A phenylalanine on a strand of the target, with other hydrophobic side chains and a few charged loop residues around it, marks the site examined here on the autoproteolytic subunit of translesion error-prone DNA polymerase V. The binder is a nanobody, and numbering runs sequentially along each chain. All structures and binding outcomes are computed, not measured.

Target: MALTVIGRPLRPGLRLPLFLSRVAAGFPSPAEDHIEASLSLDELCVVHPAATFFLRVVGDSMTGLGIFDGDILVVDRSITPRAGMVVVAVVNGEFTCKQLAYEHGAPVLRAANKAYPDIRLRDGEDLEVFGVVTRCIHKLPGI

Starting nanobody: DVQLVESGGGLVQPGGSLRLSCAASESLFRIPLMAWYRQGPGEQRELVAVIVGNTYLEYADSVKGRFTISRDNAKNMVYLLMSNLRPEDTAVYYCNRDETTPWGQGTQVTVSS

Here is the predicted structure of the unmutated complex.
Amino acid sequence: MALTVIGRPLRPGLRLPLFLSRVAAGFPSPAEDHIEASLSLDELCVVHPAATFFLRVVGDSMTGLGIFDGDILVVDRSITPRAGMVVVAVVNGEFTCKQLAYEHGAPVLRAANKAYPDIRLRDGEDLEVFGVVTRCIHKLPGI
Amino acid sequence: DVQLVESGGGLVQPGGSLRLSCAASESLFRIPLMAWYRQGPGEQRELVAVIVGNTYLEYADSVKGRFTISRDNAKNMVYLLMSNLRPEDTAVYYCNRDETTPWGQGTQVTVSS
């Protein structure tokens, strides 16, 4: 499968400082004082905890939008899907991750990789969306 | 044409077991998410168990180890097997996919001590 549910949010995590740092040309600017806040990863990534699921990505059909094999998607079921959003849909009984679009008023599920076809719904078929992808958590190389 | 029908409730002694059933229309069942909720007297409705597909199961802490959620795709049915029932499990039980789907009538479970 391209996507596997691996969990849901359980409780708020630790609050850690957020530093806004200007990558500067070598000198400070008083007008751009950095804003510091205290945040948890839950606050950054989880807006509606009761409606949120974590899914593991398998495959590379969405690499053009920065979603790679092994990534964890934060999927929110409370968000109404709209054009341009990345969604997890149910197609032939399986989860798939695509970008939602419309052609002539009909929904189209688009891959973000030219090697993969778009999925077009026939007239009279309903779009079956599990939820909207709001964040992607990607482990960077060398960590 | 979206319908959820709960059944299988009843009166049971503490320590007893019941199996609740949720019949859903085929269109509702195509998304492989279903959940059981319960509402005790004077209380807010609370989530009890969640099933997604065949591989993800989640339970409220208060029912872990005693309740089992399962699904039968051929019959468009979701079940809640309740074991070792306690008086605090007394509630009307509902199935639902999300809170925007119309609620069914529910099924009453009463555990008398």

That residue, target Phe53, initially meets the binder's CDR1 and CDR2 loops, while CDR3 lies by target Arg77. Each round mutates the incumbent, the best design so far.

## Round 1: Arg30 and Leu33

In CDR1, Arg30 to Asn replaces a salt bridge partner of target Glu128, and Leu33 to Tyr replaces a residue lying against target Phe53, Arg77 and Phe130. Were the binder to take on both, the predicted result would be improved binding, and this variant becomes the incumbent.

The pose shifts. Asn30 touches target Val90 and hydrogen bonds to the backbone of target Gly93, while Tyr33 keeps contact with target Phe53 and Arg77. Binder Phe29 and Pro32 gain contacts, and binder Arg97 no longer sits near the like charge of target Arg77. Any of these could help, so neither mutation gets sole credit.

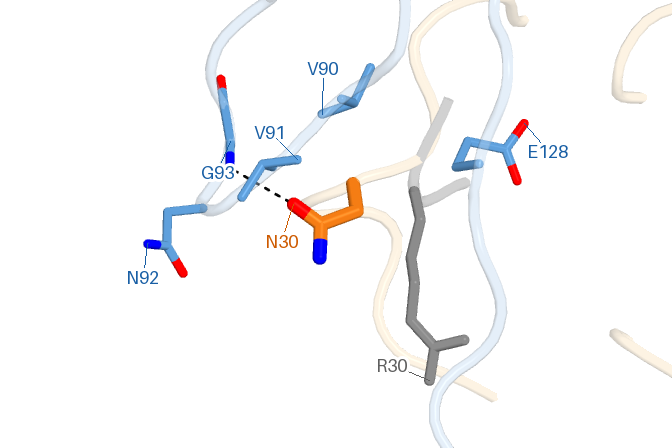
Arg30 to Asn, with the old side chain gray, the new one orange, and target residues including Val90, Gly93 and Glu128 blue. Dashes in these pictures mark polar contacts in a single prediction; the discussion ignores those that don't recur across predictions.

## Round 2: Pro32

Pro32 to Gly removes a CDR1 ring that rests on target Val90, Phe95, Glu128 and Phe130. As modeled, the mutation appears to leave binding essentially unaffected, and the incumbent stays.

Gly32 only grazes the target, but binder Tyr33 now reaches target Phe130, perhaps offsetting the lost packing.

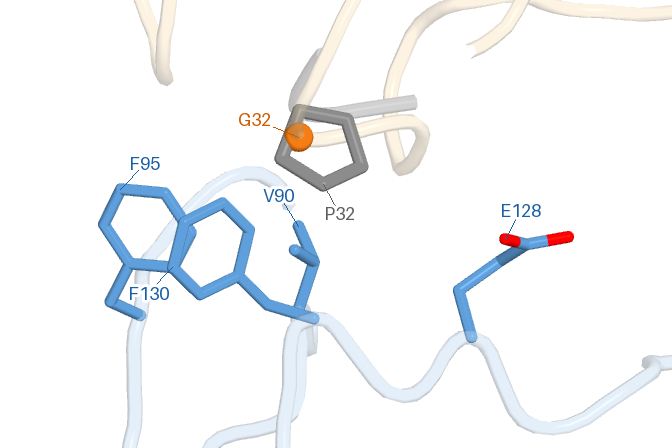
Pro32 to Gly beside target Val90, Phe95, Glu128 and Phe130.

## Round 3: Val52

Val52 to Gly removes a CDR2 side chain that contacts target Phe53 and Phe130. Probably, going by the prediction, this leaves the nanobody binding far less tightly, and it is not kept.

No reliable pose emerges. The valine's branched, nonpolar side chain presumably covers these aromatic rings in a way glycine cannot.

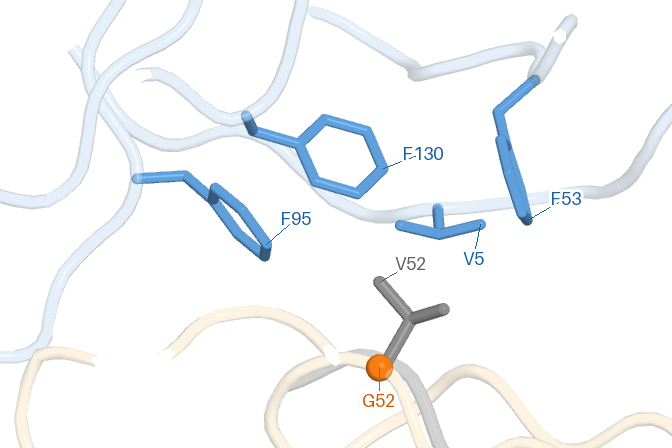
Val52 to Gly, laid onto the incumbent's pose, with target Val5, Phe53, Phe95 and Phe130.

## Round 4: Tyr56

Tyr56 to Gln replaces a CDR2 ring lying across target Val5, Gly7 and Phe53. If given this mutation, the nanobody is expected to bind far worse, so Tyr56 stays.

The variant cannot be placed with confidence. A flexible, polar amide is probably a poor substitute for a broad ring on these strand residues.

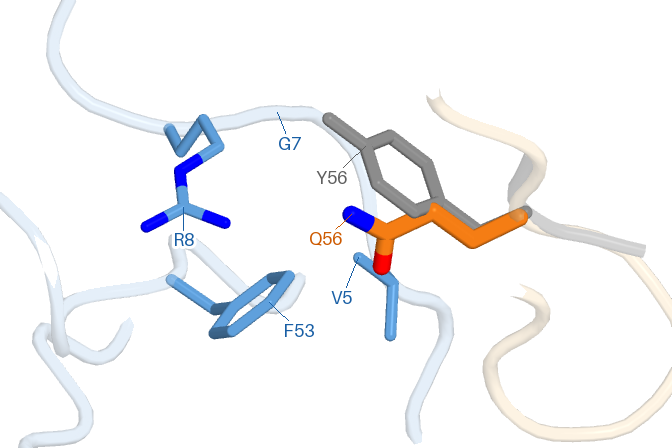
Tyr56 to Gln, overlaid on the incumbent's pose, with target Val5, Gly7, Arg8 and Phe53.

## Round 5: Gly53 and Asp98

Gly53 to Ala alters a CDR2 residue that brushes target Phe95, and Asp98 to Ala alters a CDR3 residue salt-bridged to target Arg77. The pair yields a binder predicted to grip the target far less firmly than the incumbent, and is dropped.

Its pose is uncertain. Losing the charge pair is a plausible cause, though the two mutations are not tested separately.

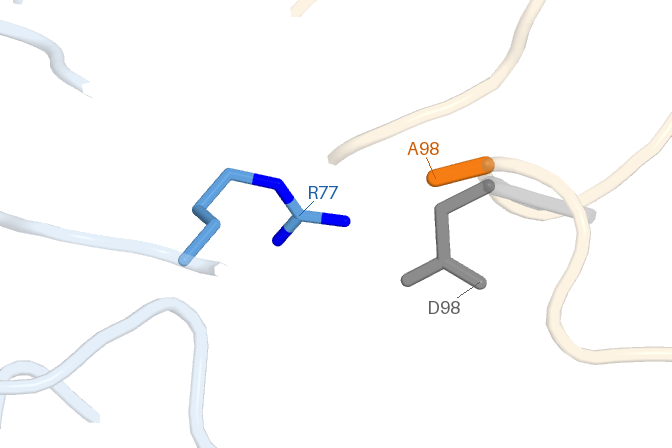
Asp98 to Ala beside target Arg77.

## Round 6: Ile31 and Asp98

Ile31 to Leu changes a CDR1 residue in faint contact with target Glu128, while Asp98 to Tyr changes the partner of target Arg77. Were the binder to take on both, the computed result would be a large loss of binding. Neither is retained.

There is no dependable pose to inspect. Tyrosine, like alanine, lacks the negative charge, which again suggests that the salt bridge matters, without clearing Leu31.

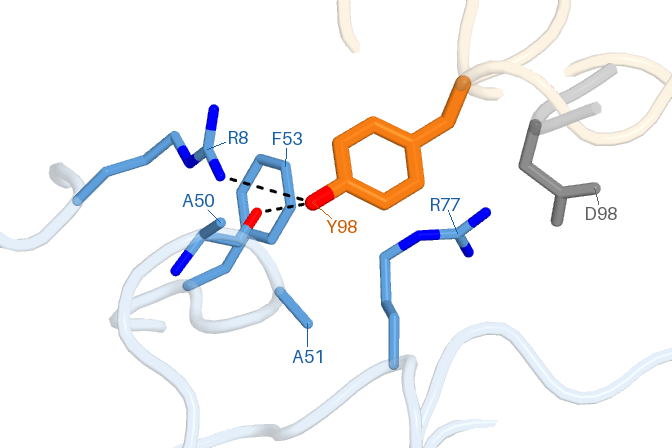
Asp98 to Tyr among target residues including Arg8, Phe53 and Arg77.

## Round 7: Pro32 and Tyr33

Binder Pro32 sits against target Val90, Phe95, Glu128 and Phe130, and binder Tyr33 against target Phe53 and Arg77. What is modeled here is Pro32 to Ile with Tyr33 to Asp, and it appears to impair binding severely. The incumbent stands.

No convincing complex forms. Isoleucine may crowd its surroundings, and aspartate, although it could in principle pair with target Arg77, would put a charge beside target Phe53.

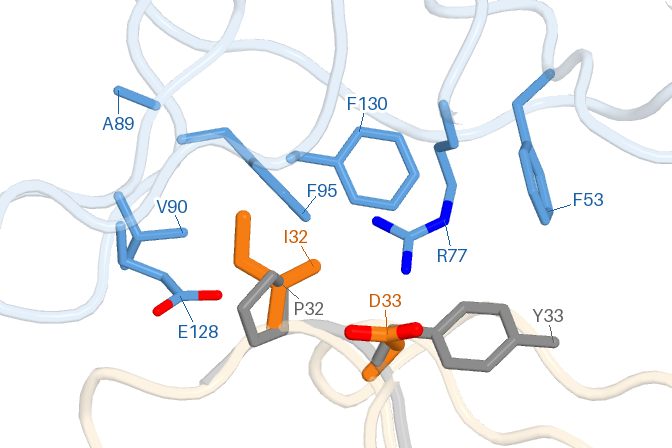
Pro32 to Ile and Tyr33 to Asp, laid onto the incumbent's pose, near target Phe53, Arg77, Phe95 and Phe130.

## Round 8: Asn30 and Arg97

Asn30 to Phe replaces the residue that touches target Val90 and bonds to the Gly93 backbone. Arg97 to Asn, in CDR3, replaces one salt-bridged to target Glu128. Probably, as computed, the pair leaves the nanobody binding far less tightly, and it is set aside.

The pose is unresolved. Phenylalanine has no side-chain amide for hydrogen bonding and asparagine has no positive charge, so either could be responsible.

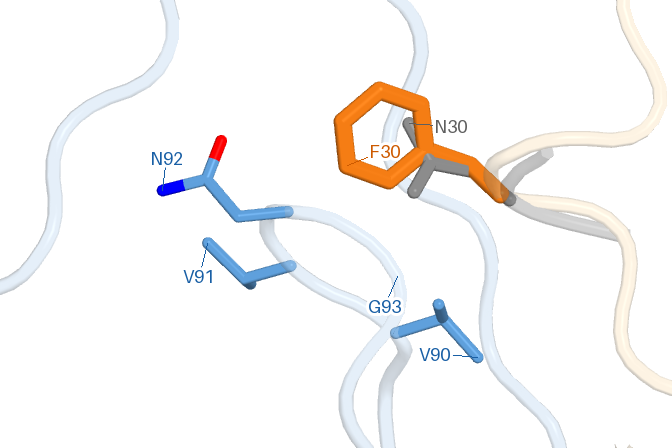
Asn30 to Phe, overlaid on the incumbent's pose, with target Val90, Val91, Asn92 and Gly93.

## Round 9: Tyr33 and Glu58

Tyr33 to Trp enlarges the ring next to target Phe53 and Arg77, and Glu58 to Gly removes the CDR2 side chain paired with target Arg8. If given both, the nanobody is predicted to bind far worse, and the incumbent remains.

Without a trustworthy pose, an oversized ring and a missing salt bridge are both possible explanations.

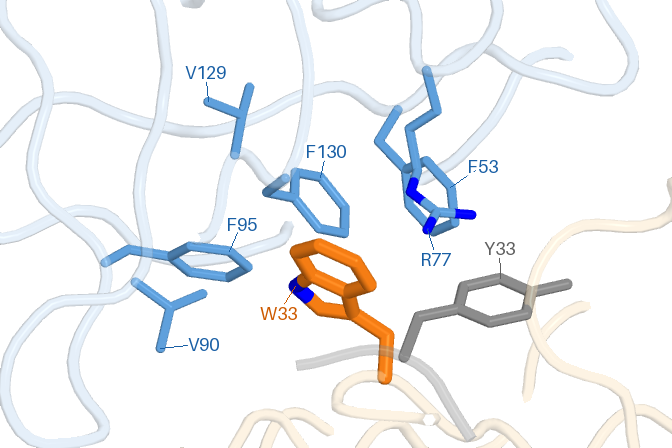
Tyr33 to Trp among target residues including Phe53, Arg77, Phe95 and Phe130.

## Round 10: Tyr33 and Tyr56

Tyr33 to Phe and Tyr56 to Arg change binder rings that both touch target Phe53, the former also meeting Arg77 and the latter Val5 and Gly7. Together they yield a binder expected to grip far less firmly than the incumbent, and are discarded.

The model settles on no clear placement. Since glutamine alone at binder position 56 is also costly, losing that ring is the likelier cause, though the Tyr33 hydroxyl may matter too.

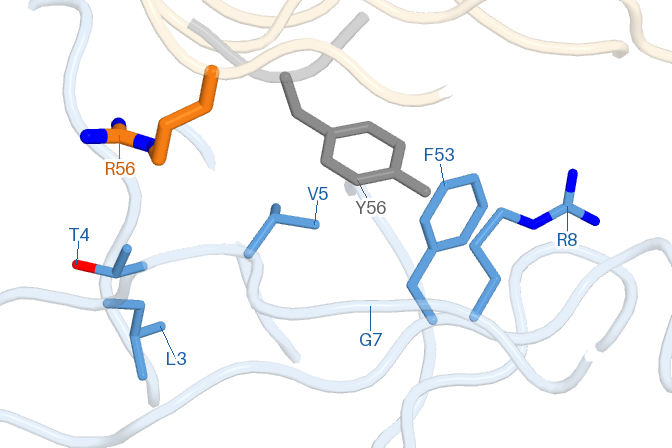
Tyr56 to Arg near target Val5, Gly7, Arg8 and Phe53.

## Round 11: Phe29 and Gly53

Phe29 to Ile changes a CDR1 residue resting on target Asn92 and Gly93, and Gly53 to Met adds a side chain where the binder skims target Phe95. Were the binder to take on both, the predicted result would be improved binding. Both pass into a new incumbent.

Ile29 keeps the contact with target Gly93, while Met53 spreads over target Val90, Glu94 and Phe95. Its long, pliable, nonpolar side chain plausibly covers surface that glycine leaves open, although its contribution is not isolated.

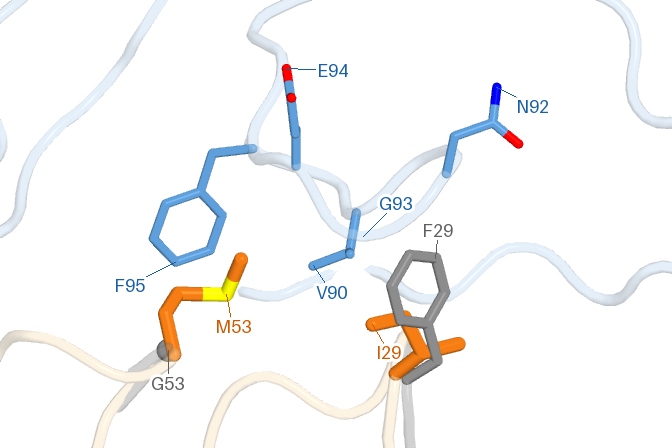
Gly53 to Met and Phe29 to Ile with target Val90, Asn92, Gly93, Glu94 and Phe95.

## Round 12: Pro32

Binder Pro32 still lies against target Val90, Phe95, Glu128 and Phe130. What is modeled is Pro32 to Gly, now alongside Ile29 and Met53, and it appears to enhance binding. This design becomes the incumbent.

Gly32 scarcely meets target Val90 and Phe130, but binder Asn30 gains contact with target Glu128, and binder Tyr56 with target Arg8. Glycine's flexibility may let the interface settle once Met53 also covers target Val90 and Phe95. The same mutation is neutral in round 2, so its value seems to depend on context.

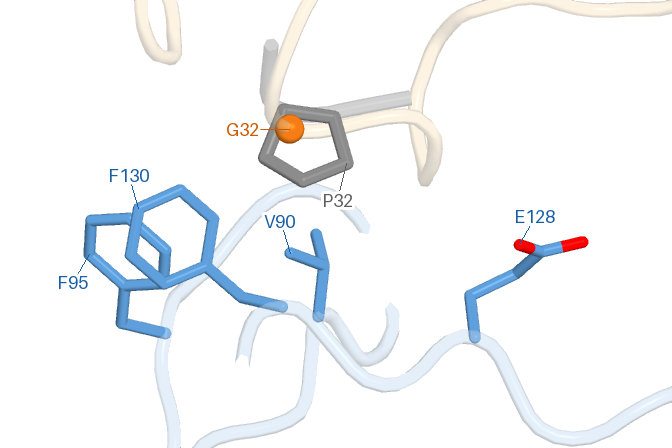
Pro32 to Gly with target Val90, Phe95, Glu128 and Phe130.

## Round 13: Gly32

Gly32 to Phe puts a ring where the binder lightly touches target Val90 and Phe130. Probably, by the model's estimate, this leaves the nanobody binding far less tightly, so glycine stays.

No credible pose results. The nearby surface is hydrophobic, but there seems to be room only for something as compact as glycine or proline.

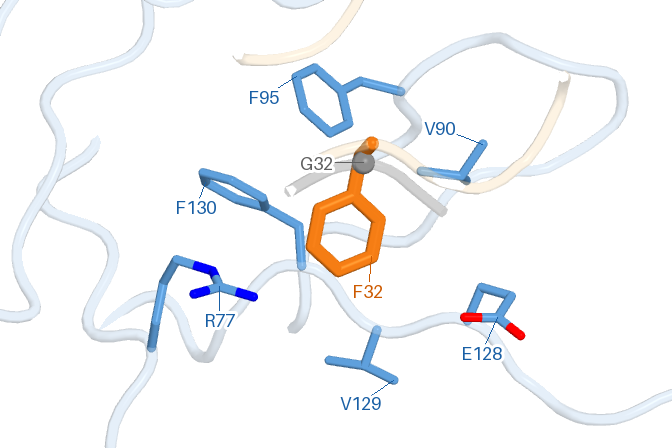
Gly32 to Phe among target residues including Val90, Phe95, Glu128 and Phe130.

## Round 14: Met34 and Asn54

Met34 to Leu in CDR1 and Asn54 to Thr in CDR2 change residues with no consistent target contact. If given both, the nanobody is predicted to bind about as well as before, and the incumbent is unchanged.

Neither new side chain engages the target steadily, which may explain the tolerance. Binder Tyr56 loses its contact with target Arg8 at no evident cost.

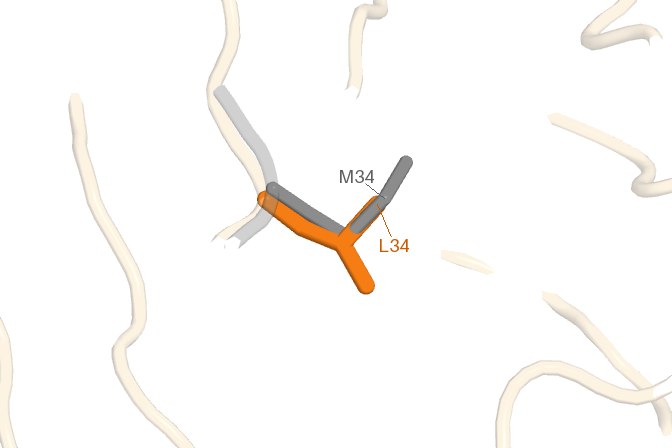
Met34 to Leu, with no target residue near enough to draw.

## Round 15: Asn54

Asn54 to Thr now comes alone, at a binder position without lasting target contact. It yields a binder computed to grip about as firmly as the incumbent, and is not adopted.

Thr54 likewise finds no regular partner. The contact between binder Tyr56 and target Arg8 again disappears, suggesting that it contributes little.

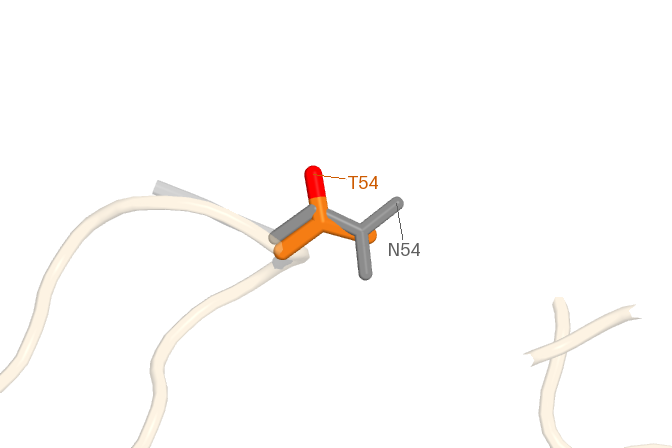
Asn54 to Thr, with no target residue close enough to show.

## Round 16: Gly32 and Tyr33

Gly32 to Asp and Tyr33 to Asp alter neighbors in CDR1, one grazing target Val90 and Phe130 and the other pressed against target Phe53 and Arg77. Were the binder to take on both, the expected result would be a large loss of binding, so the incumbent holds.

The variant has no well-defined pose. Burying adjacent carboxylates against a largely nonpolar surface is probably costly, as losing the tyrosine ring may also be.

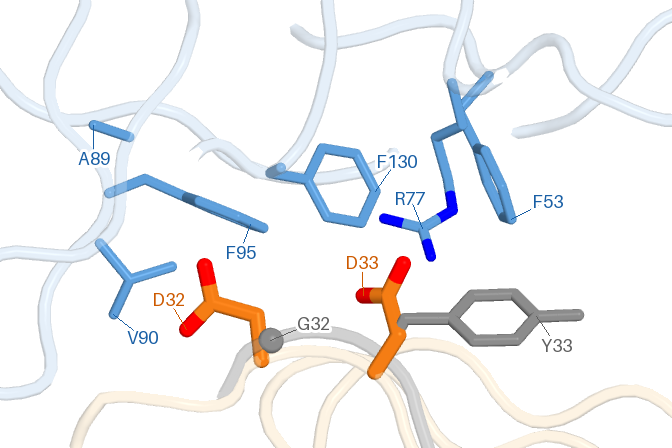
Tyr33 to Asp and Gly32 to Asp, laid onto the incumbent's pose, near target Phe53, Arg77, Val90 and Phe130.

## What the predictions favor

The best design overall comes from round 12 and carries Phe29 to Ile, Arg30 to Asn, Pro32 to Gly, Leu33 to Tyr and Gly53 to Met. It is predicted to bind far better than the start, with moderate confidence in the modeled interface.

Final nanobody: DVQLVESGGGLVQPGGSLRLSCAASESLINIGYMAWYRQGPGEQRELVAVIVMNTYLEYADSVKGRFTISRDNAKNMVYLLMSNLRPEDTAVYYCNRDETTPWGQGTQVTVSS

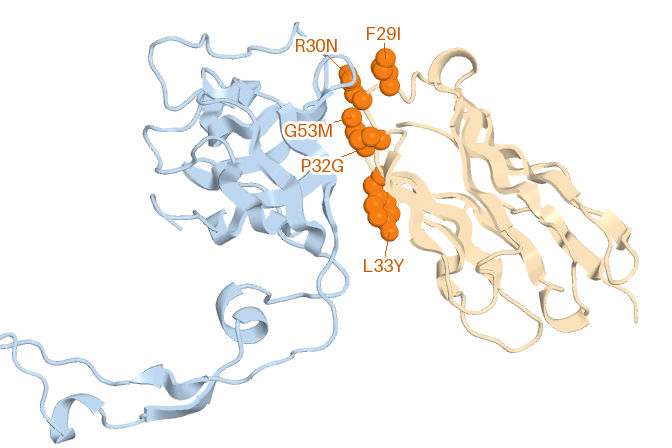
The whole final complex, with the target pale blue, the binder pale orange and side chains that differ from the start as orange spheres.

The predictions favor nonpolar cover for target Val5, Phe53, Val90, Phe95 and Phe130. The binder's branched Val52 and aromatic Tyr56 have the clearest support, from single mutations. Its Tyr33 and flexible Met53 extend that cover, and Ile29 rests on target Gly93, though each arrives as part of a pair. Binder position 32 does best small, with glycine preferred once Ile29 and Met53 are present.

Around this patch, the models favor matched polar groups: binder Asn30 hydrogen bonding to the backbone of target Asn92 and Gly93, and binder Glu58, Arg97 and Asp98 pairing with target Arg8, Glu128 and Arg77, respectively. Evidence for these comes only from paired mutations. On these predictions, a binder should avoid bulk at position 32, acidic residues at 32 and 33, stripping the packing side chains from 52 or 56, and giving up the surrounding salt bridges.